Shaping a nanobody against a Flammeovirga protein

A lone arginine stands among otherwise uncharged side chains at a mostly helical site on the target, an RNA polymerase alpha subunit C-terminal domain-containing protein from Flammeovirga. The binder is a nanobody (VHH). All structures and outcomes here come from computation, and none from experiment.

Target sequence, possibly a single domain: MLEYSKIILKKVSFDRHLFLKELRKSLGILSINEVLSLRSWGKITFPKFAFMIQNECNKQISTYALVG

Starting nanobody: QVQLQESGGGLVQAGGSLRLSCAASGSISSRAVTTWYRQAPGKQREWVATMFRDGVIAYASSVEGRFTLSRDNAKNTVYLQMNSLKPEDTAVYYCNLIQGGIRYWGQGTQVTVSS

This is the structural model for those sequences.
Amino acid sequence: MLEYSKIILKKVSFDRHLFLKELRKSLGILSINEVLSLRSWGKITFPKFAFMIQNECNKQISTYALVG
Amino acid sequence: QVQLQESGGGLVQAGGSLRLSCAASGSISSRAVTTWYRQAPGKQREWVATMFRDGVIAYASSVEGRFTLSRDNAKNTVYLQMNSLKPEDTAVYYCNLIQGGIRYWGQGTQVTVSS
């Protein structure tokens, strides 16, 4: 669930490695609409991780596009 | 069974616009997934934009706000309107269609954006 993922990401935002780990776990379970929402919200909420968030979300969206 | 042909590429100055077309030789399903990819020389293929089977459209962050994907099922054609073009948009653009469990690719159209 997207709201749960937002809570987790806020809690781990102190550490880049933990943030990336939890971001990837969230992306593995979120729907396409939730990933799009996470991308927009995350870039605003965590500007220091904006490029990481953008890159990981774009990868997940492209995976959904490949699967159909 | 379905063949895709891209057109509309060419040379354009930075800041310009192009509209790419991807014409299908047969019907495009209302539930088809349609995607544009691009590949610059020496680089990996990059996802650009997708219309998913429920009609949701997603764009890569690098093109969002500048590119618009649309589809005209009556004409069996997918479009990519590209505005505010930049030299980094230079690539061969490929159309992809997934329907009925089968993936179809076009041959690509060259887009060159000069500075």
């Amino acid at each position: 669930m997207l709201e749960y993922s937002k809570i987790i990401l806020k809690k781990v935002s102190f550490d880049r490695h933990l943030f990336l780990k939890e971001l990837r776990k969230s992306l593995g379970i979120l729907s396409i609409n939730e990933v799009l929402s996470l991308r927009s919200w995350g870039k605003i909420t965590f500007p220091k991780f904006a490029f990481m968030i953008q890159n990981e979300c774009n990868k997940q969206i492209s995976t959904y596009a490949l699967v159909g | 069974q379905v063949q895709l042909q891209e057109s509309g590429g060419g040379l354009v100055q930075a800041g310009g616009s192009l509209r790419l077309s991807c014409a299908a030789s047969g019907s495009i399903s209302s539930r088809a997934v349609t995607t544009w990819y691009r590949q610059a020389p020496g680089k990996q293929r990059e996802w650009v934009a997708t219309m998913f089977r429920d009609g949701v459209i997603a764009y890569a962050s690098s093109v969002e706000g500048r590119f618009t994907l649309s589809r005209d099922n009556a004409k069996n054609t997918v479009y990519l309107q590209m505005n505010s073009l930049k030299p980094e948009d230079t690539a061969v653009y490929y159309c992809n269609l997934i329907q009925g469990g089968i993936r179809y690719w076009g041959q690509g159209t060259q887009v060159t954006v000069s500075s």

Numbering runs sequentially along each chain, without an antibody scheme. Initially, binder F52 in the CDR2 loop rests against target I32, I61, Y64 and A65, binder R103 in CDR3 reaches target L66, and framework E64 forms a salt bridge with the target's arginine, R39. Each round makes substitutions in the template, the best nanobody so far.

Problem 1. What do I57→E, Y59→R and R103→L do together?

Solution. The variant ranks far worse and has no reliable pose. Leucine cannot reproduce an arginine side chain's hydrogen bond to the backbone of target L66, though the new CDR2 charges could also be responsible.

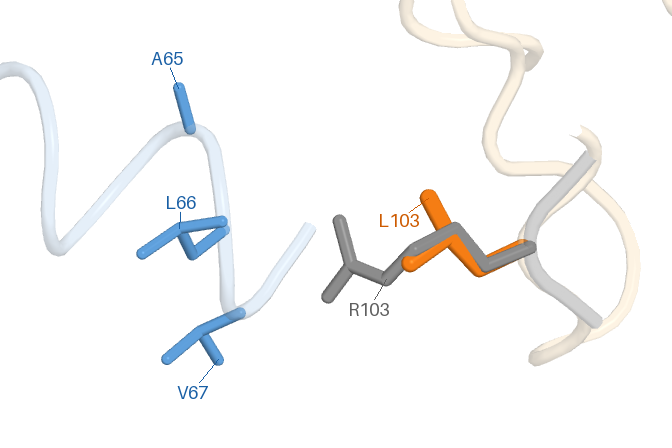
R103→L near target A65, L66 and V67, with the old side chain gray, the new one orange and the target blue. The close-ups each come from a single predicted structure, whose polar contacts are dashed; the text goes by what most predictions agree on, which may be fewer bonds.

Problem 2. How does I102→V fare?

Solution. Predicted affinity is about unchanged, and the template stays. Neither side chain at this CDR3 position touches the target steadily. A hydrogen bond from binder S61 to target R39 disappears at little apparent cost.

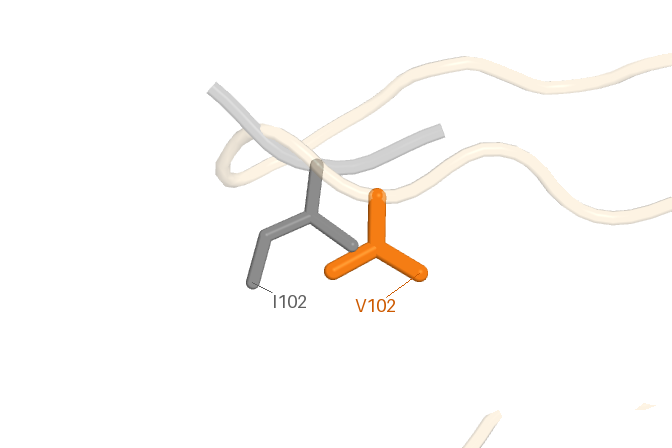
I102→V, with no target residue near enough to draw.

Problem 3. What follows from I57→T alone?

Solution. It is predicted to impair binding severely, leaving the pose uncertain. Binder I57 only grazes target L36, so the contacts do not explain a loss this large.

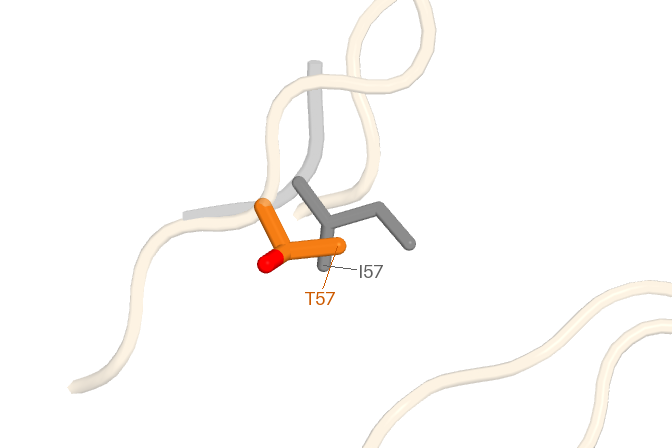
I57→T, with no target residue within drawing range.

Problem 4. How do V33→L, Y59→W and R103→S compare with the template?

Solution. They rank far worse, and no dependable complex emerges. Binder V33 in CDR1, which touches target G68, and Y59, whose backbone bonds to target R39, both grow, while serine is probably too short to reach target L66. Crowding and lost reach are both plausible.

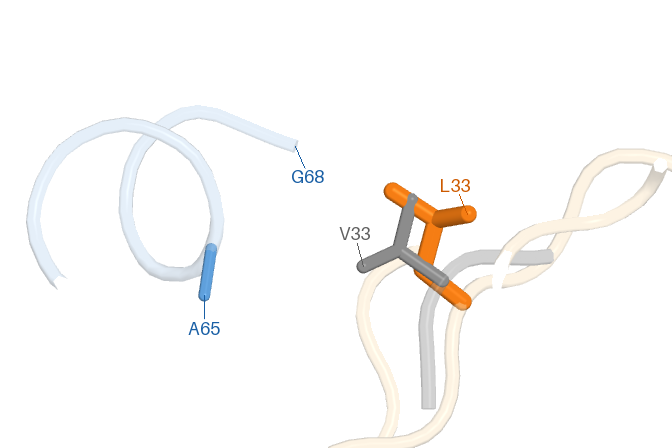
V33→L, overlaid on the template's pose, beside target A65 and G68.

Problem 5. What happens with V33→A, T35→I, V56→K and A58→L?

Solution. Predicted affinity is far lower, with no trustworthy pose. Binder A58 sits against target L36, and binder V56 skims target I32, N33 and L36. Extra bulk and charge may suit this largely nonpolar patch poorly, but the CDR1 changes could contribute.

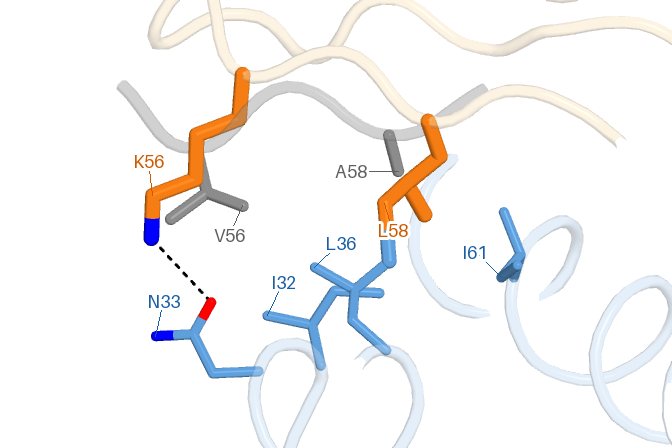
A58→L and V56→K near target I32, N33, L36 and I61.

Problem 6. Where do R53→W, I57→K, Y59→F and I98→E leave the design?

Solution. It ranks far worse and cannot be placed confidently. Binder R53, which hydrogen-bonds to the backbone of target G68, is gone. Glutamate at 98 may also be unwelcome near the carbonyl oxygens of target A65 and L66.

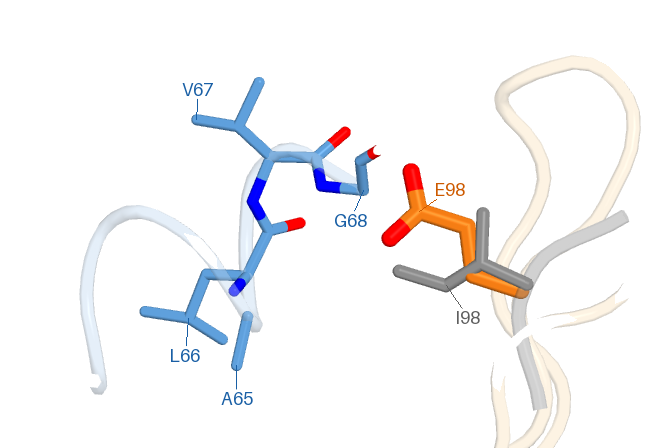
I98→E, overlaid on the template's pose, near target A65 through G68.

Problem 7. What is the effect of F52→L, I57→T and I98→R?

Solution. The combination is predicted to improve binding and becomes the template. The pose shifts. Binder L52 keeps phenylalanine's contacts with target I32 and I61, and trades target Y64 and A65 for L36. The backbone of binder T57 hydrogen-bonds to target R39. In CDR3, where I98 made only glancing contact, R98 bonds to the backbones of target Y64 and A65 and lies against G68. Arginine's long reach and hydrogen-bond donors suit the free carbonyls at a helix end.

Elsewhere, binder V56 takes up contact with target L36, while binder A58 moves from there to target N58. No substitution earns the credit alone, and since I57→T ranks far worse by itself, its effect appears to depend on its companions.

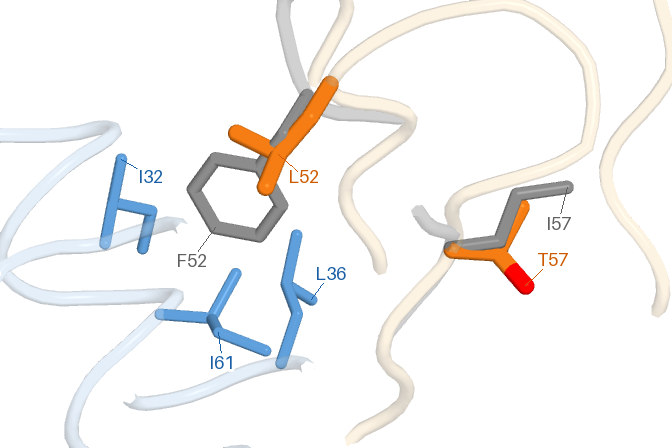
F52→L and I57→T near target I32, L36 and I61, with the earlier binder overlaid on the variant's pose.

Problem 8. What does R103→H do by itself?

Solution. Predicted affinity is much higher, and H103 is carried forward. Arginine here hydrogen-bonds to the backbones of target A65 and L66. Histidine keeps the L66 bond and also rests against that residue. A compact ring may suit the leucine, and may avoid repulsion from binder R98, which already serves target A65.

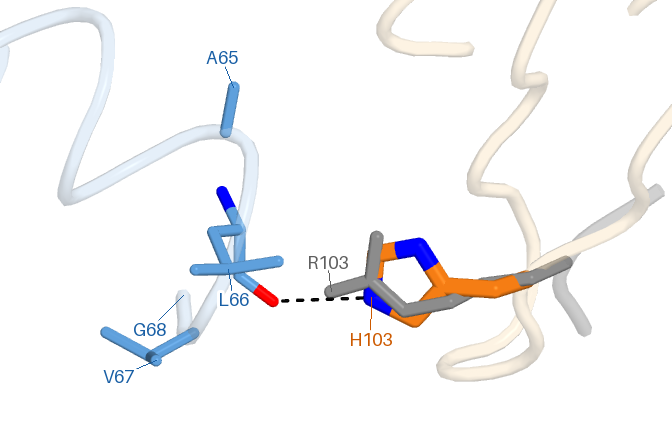
R103→H beside target A65, L66, V67 and G68.

Problem 9. How does the template respond to V33→W?

Solution. The variant ranks worse. Valine now touches target A65, and tryptophan adds target I32 and Y64. However, binder T50 loses target I61, binder L52 loses a contact it had regained with target Y64, and binder R98 loses its bond to target A65. The large ring seems to gain contact at its neighbours' expense.

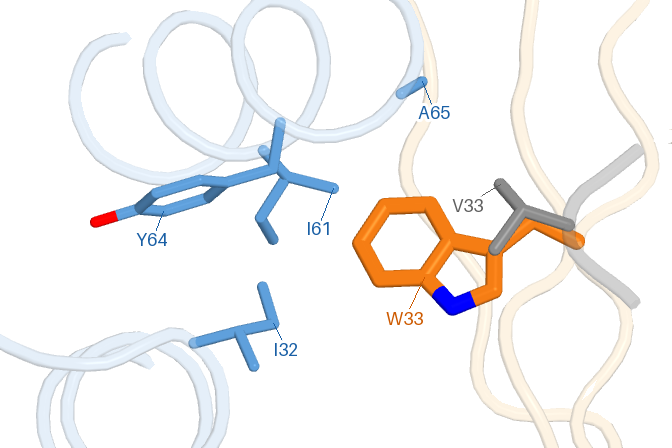
V33→W among target I32, I61, Y64 and A65.

Problem 10. What comes of V33→A, L52→F and R98→G?

Solution. They are predicted to impair binding greatly, and the pose is unresolved. Glycine has no side chain to replace the bonds from binder R98 to the target backbone, and both nonpolar contacts change size at the same time.

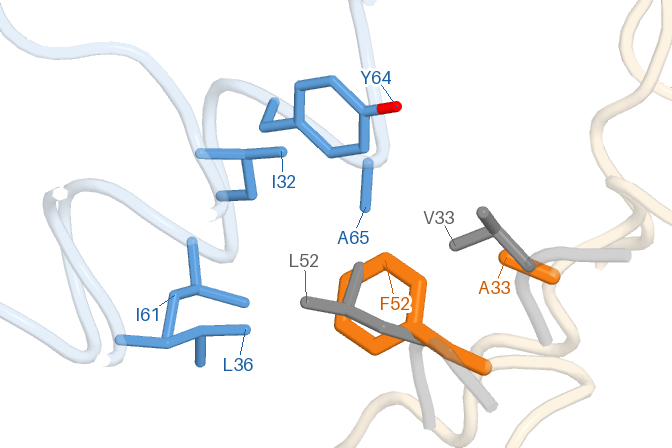
L52→F and V33→A, overlaid on the template's pose, near target I32, L36, I61, Y64 and A65.

Problem 11. How do R31→K, L52→F, R98→I and H103→R rank?

Solution. They rank far worse, without a credible pose. Binder R31 has no steady target contact, while the other substitutions restore starting residues at the interface. The result is the round 3 variant plus K31, and it fares similarly.

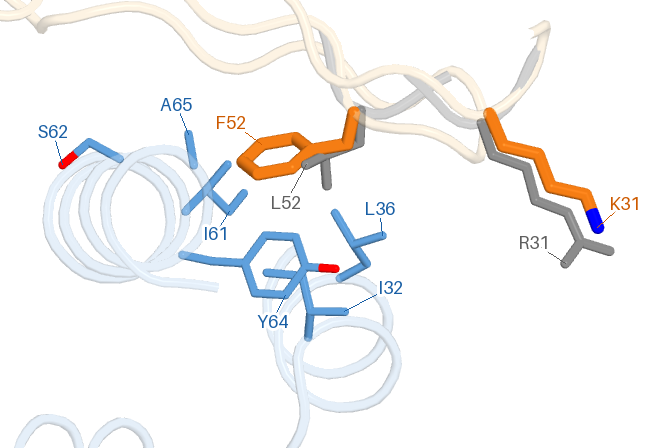
L52→F and R31→K, overlaid on the template's pose, with target residues including I32, I61 and Y64.

Problem 12. What about T35→Y, R53→M and R98→L?

Solution. Predicted affinity is much lower, and the placement is doubtful. Binder T35 and R53 only brush the target. Leucine's inability to donate side-chain hydrogen bonds to target Y64 and A65 is a likely cause, though tyrosine could also crowd A65.

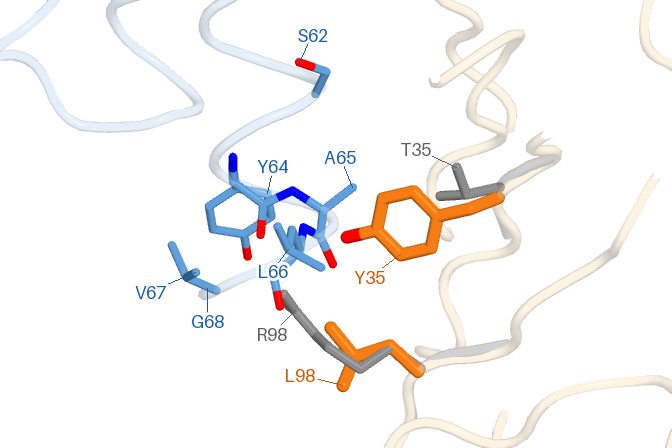
R98→L and T35→Y, overlaid on the template's pose, near target S62 and Y64 through G68.

Problem 13. What results from T35→S, L52→Y and R53→F?

Solution. The design ranks far worse and finds no settled pose. Tyrosine brings a broad ring and a hydroxyl to where binder L52 meets target I32, L36, I61 and Y64. That may spoil the fit, but its effect is not isolated.

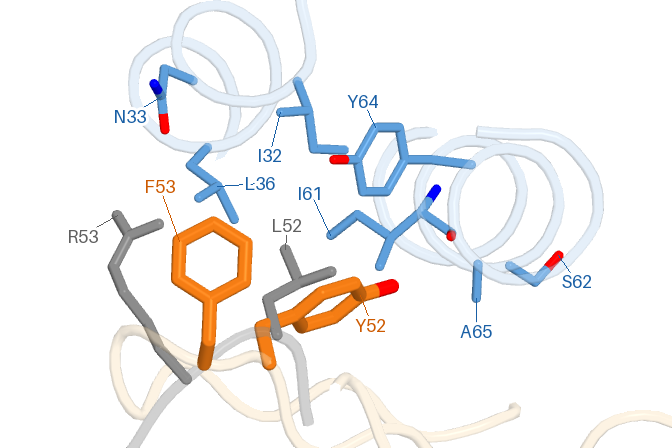
L52→Y and R53→F, overlaid on the template's pose, with target residues including I32, N33, L36 and I61.

Problem 14. How do V33→M, L52→M and R98→N perform?

Solution. Together they are predicted to impair binding sharply. Binder M33 adds contact with target Y64, but M52 keeps only that tyrosine, losing target I32, L36 and I61. The shorter binder N98 bonds to the backbone of target A65 but no longer Y64. Binder A58 and E64 also let go of target N58, suggesting a wider loosening.

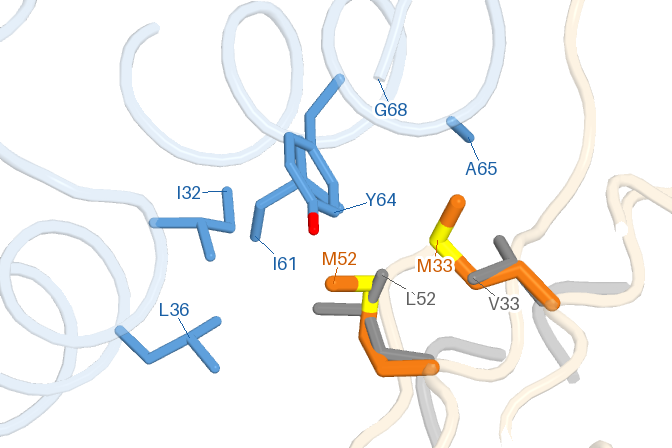
L52→M and V33→M near target I32, L36, I61, Y64, A65 and G68.

Problem 15. What happens with V33→I, R53→P, D54→G and I102→V?

Solution. The variant ranks better, and all four substitutions enter the template. Binder I33 retains target A65 and adds Y64, without the losses seen with tryptophan. Framework S61 gains contact with target F51. Binder R53 only skirted the target, and P53, G54 and V102 make no steady contact. Proline and glycine might reshape the CDR2 turn, so isoleucine cannot take sole credit.

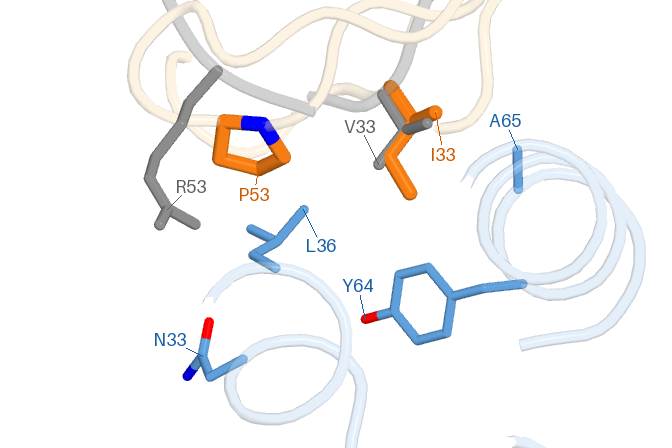
V33→I and R53→P near target N33, L36, Y64 and A65.

Problem 16. What do I33→Y, L52→F and V56→E bring?

Solution. Predicted affinity is far lower, with no convincing pose. Two aromatic rings may compete for room around target Y64, and glutamate puts a charge where binder V56 lies against nonpolar target L36.

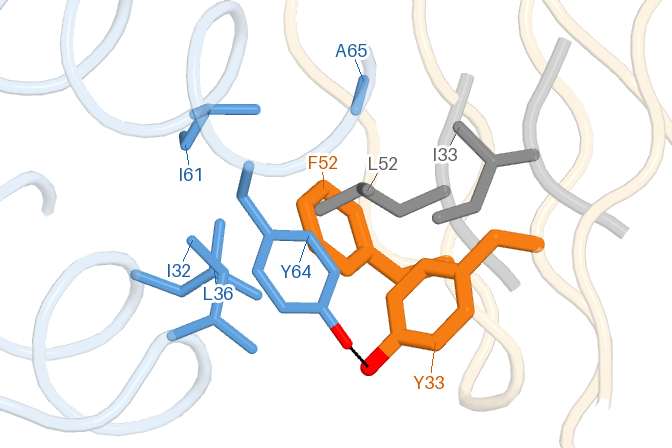
L52→F and I33→Y among target I32, L36, I61, Y64 and A65.

Problem 17. Where do V56→I, A58→G, Y59→W and R98→Y place the design?

Solution. It ranks far worse, and its position on the target is unclear. Glycine removes the methyl group facing target N58 and I61, and tyrosine is unlikely to match arginine's bonds to the target backbone. The individual effects cannot be separated.

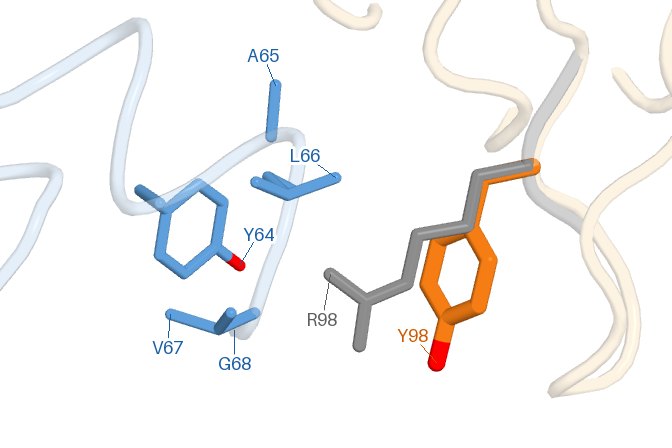
R98→Y, overlaid on the template's pose, near target Y64 through G68.

Problem 18. How do T57→S, A58→N, R98→N and H103→G fare?

Solution. The set is predicted to impair binding heavily and yields no reliable complex. Shortening binder R98 and H103 together probably undoes the hold of CDR3 on target Y64 through L66, although CDR2 changes too.

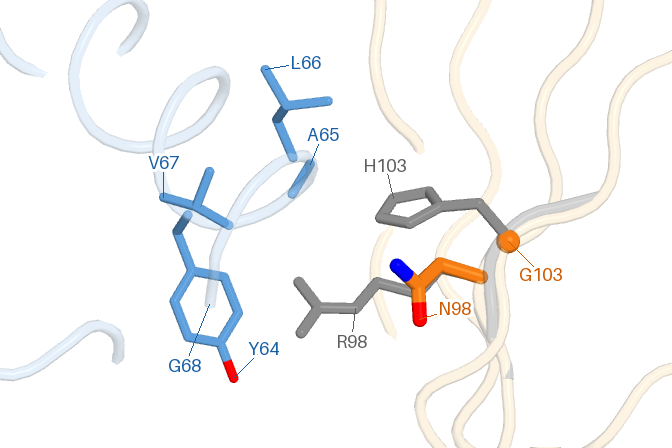
R98→N and H103→G, overlaid on the template's pose, near target Y64 through G68.

Problem 19. What does L52→V do alone?

Solution. Predicted affinity is far lower, and no firm pose remains. Valine is nonpolar like leucine, but shorter and branched nearer the backbone, so it probably cannot span target I32, L36, I61 and Y64.

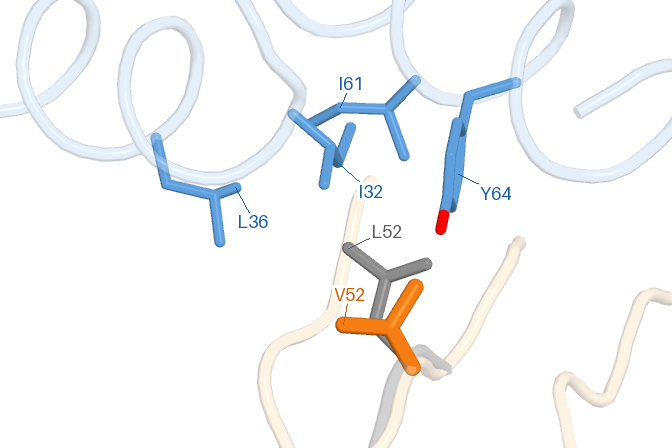
L52→V, overlaid on the template's pose, facing target I32, L36, I61 and Y64.

The best design is the template from round 15, which ranks far better than the start and has a confidently predicted interface. It carries V33→I, F52→L, R53→P, D54→G, I57→T, I98→R, I102→V and R103→H.

Final nanobody: QVQLQESGGGLVQAGGSLRLSCAASGSISSRAITTWYRQAPGKQREWVATMLPGGVTAYASSVEGRFTLSRDNAKNTVYLQMNSLKPEDTAVYYCNLRQGGVHYWGQGTQVTVSS

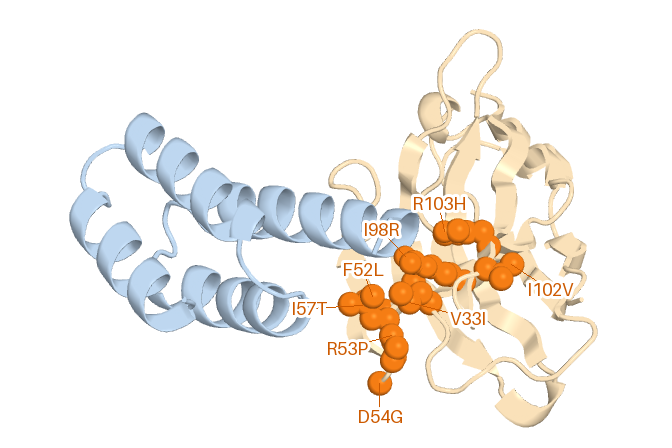
The final complex, with the target pale blue, the binder pale orange and side chains that differ from the start as orange spheres.

The predictions favor a binder that fits the target's nonpolar patch with medium-sized aliphatic side chains. Leucine at binder position 52 spans target I32, L36, I61 and Y64, flanked by isoleucine at 33 and valine at 56. At the helix end they favor hydrogen-bond donors: arginine at binder 98 for the backbones of target Y64 and A65, and histidine at 103, the one gain traced to a single substitution, for target L66. Supporting contacts come from the backbones of binder T57 and Y59, which bond to target R39 and N58 respectively, from the binder's small T50 and A58, and from framework W47, S61 and E64.

The clearest things to avoid are valine at binder 52, tryptophan at 33 and a return to arginine at 103. Aromatics or methionine at 52 in the shifted pose, charge at 56, and replacements for A58 or R98 also look unfavorable, though each appears only alongside other substitutions.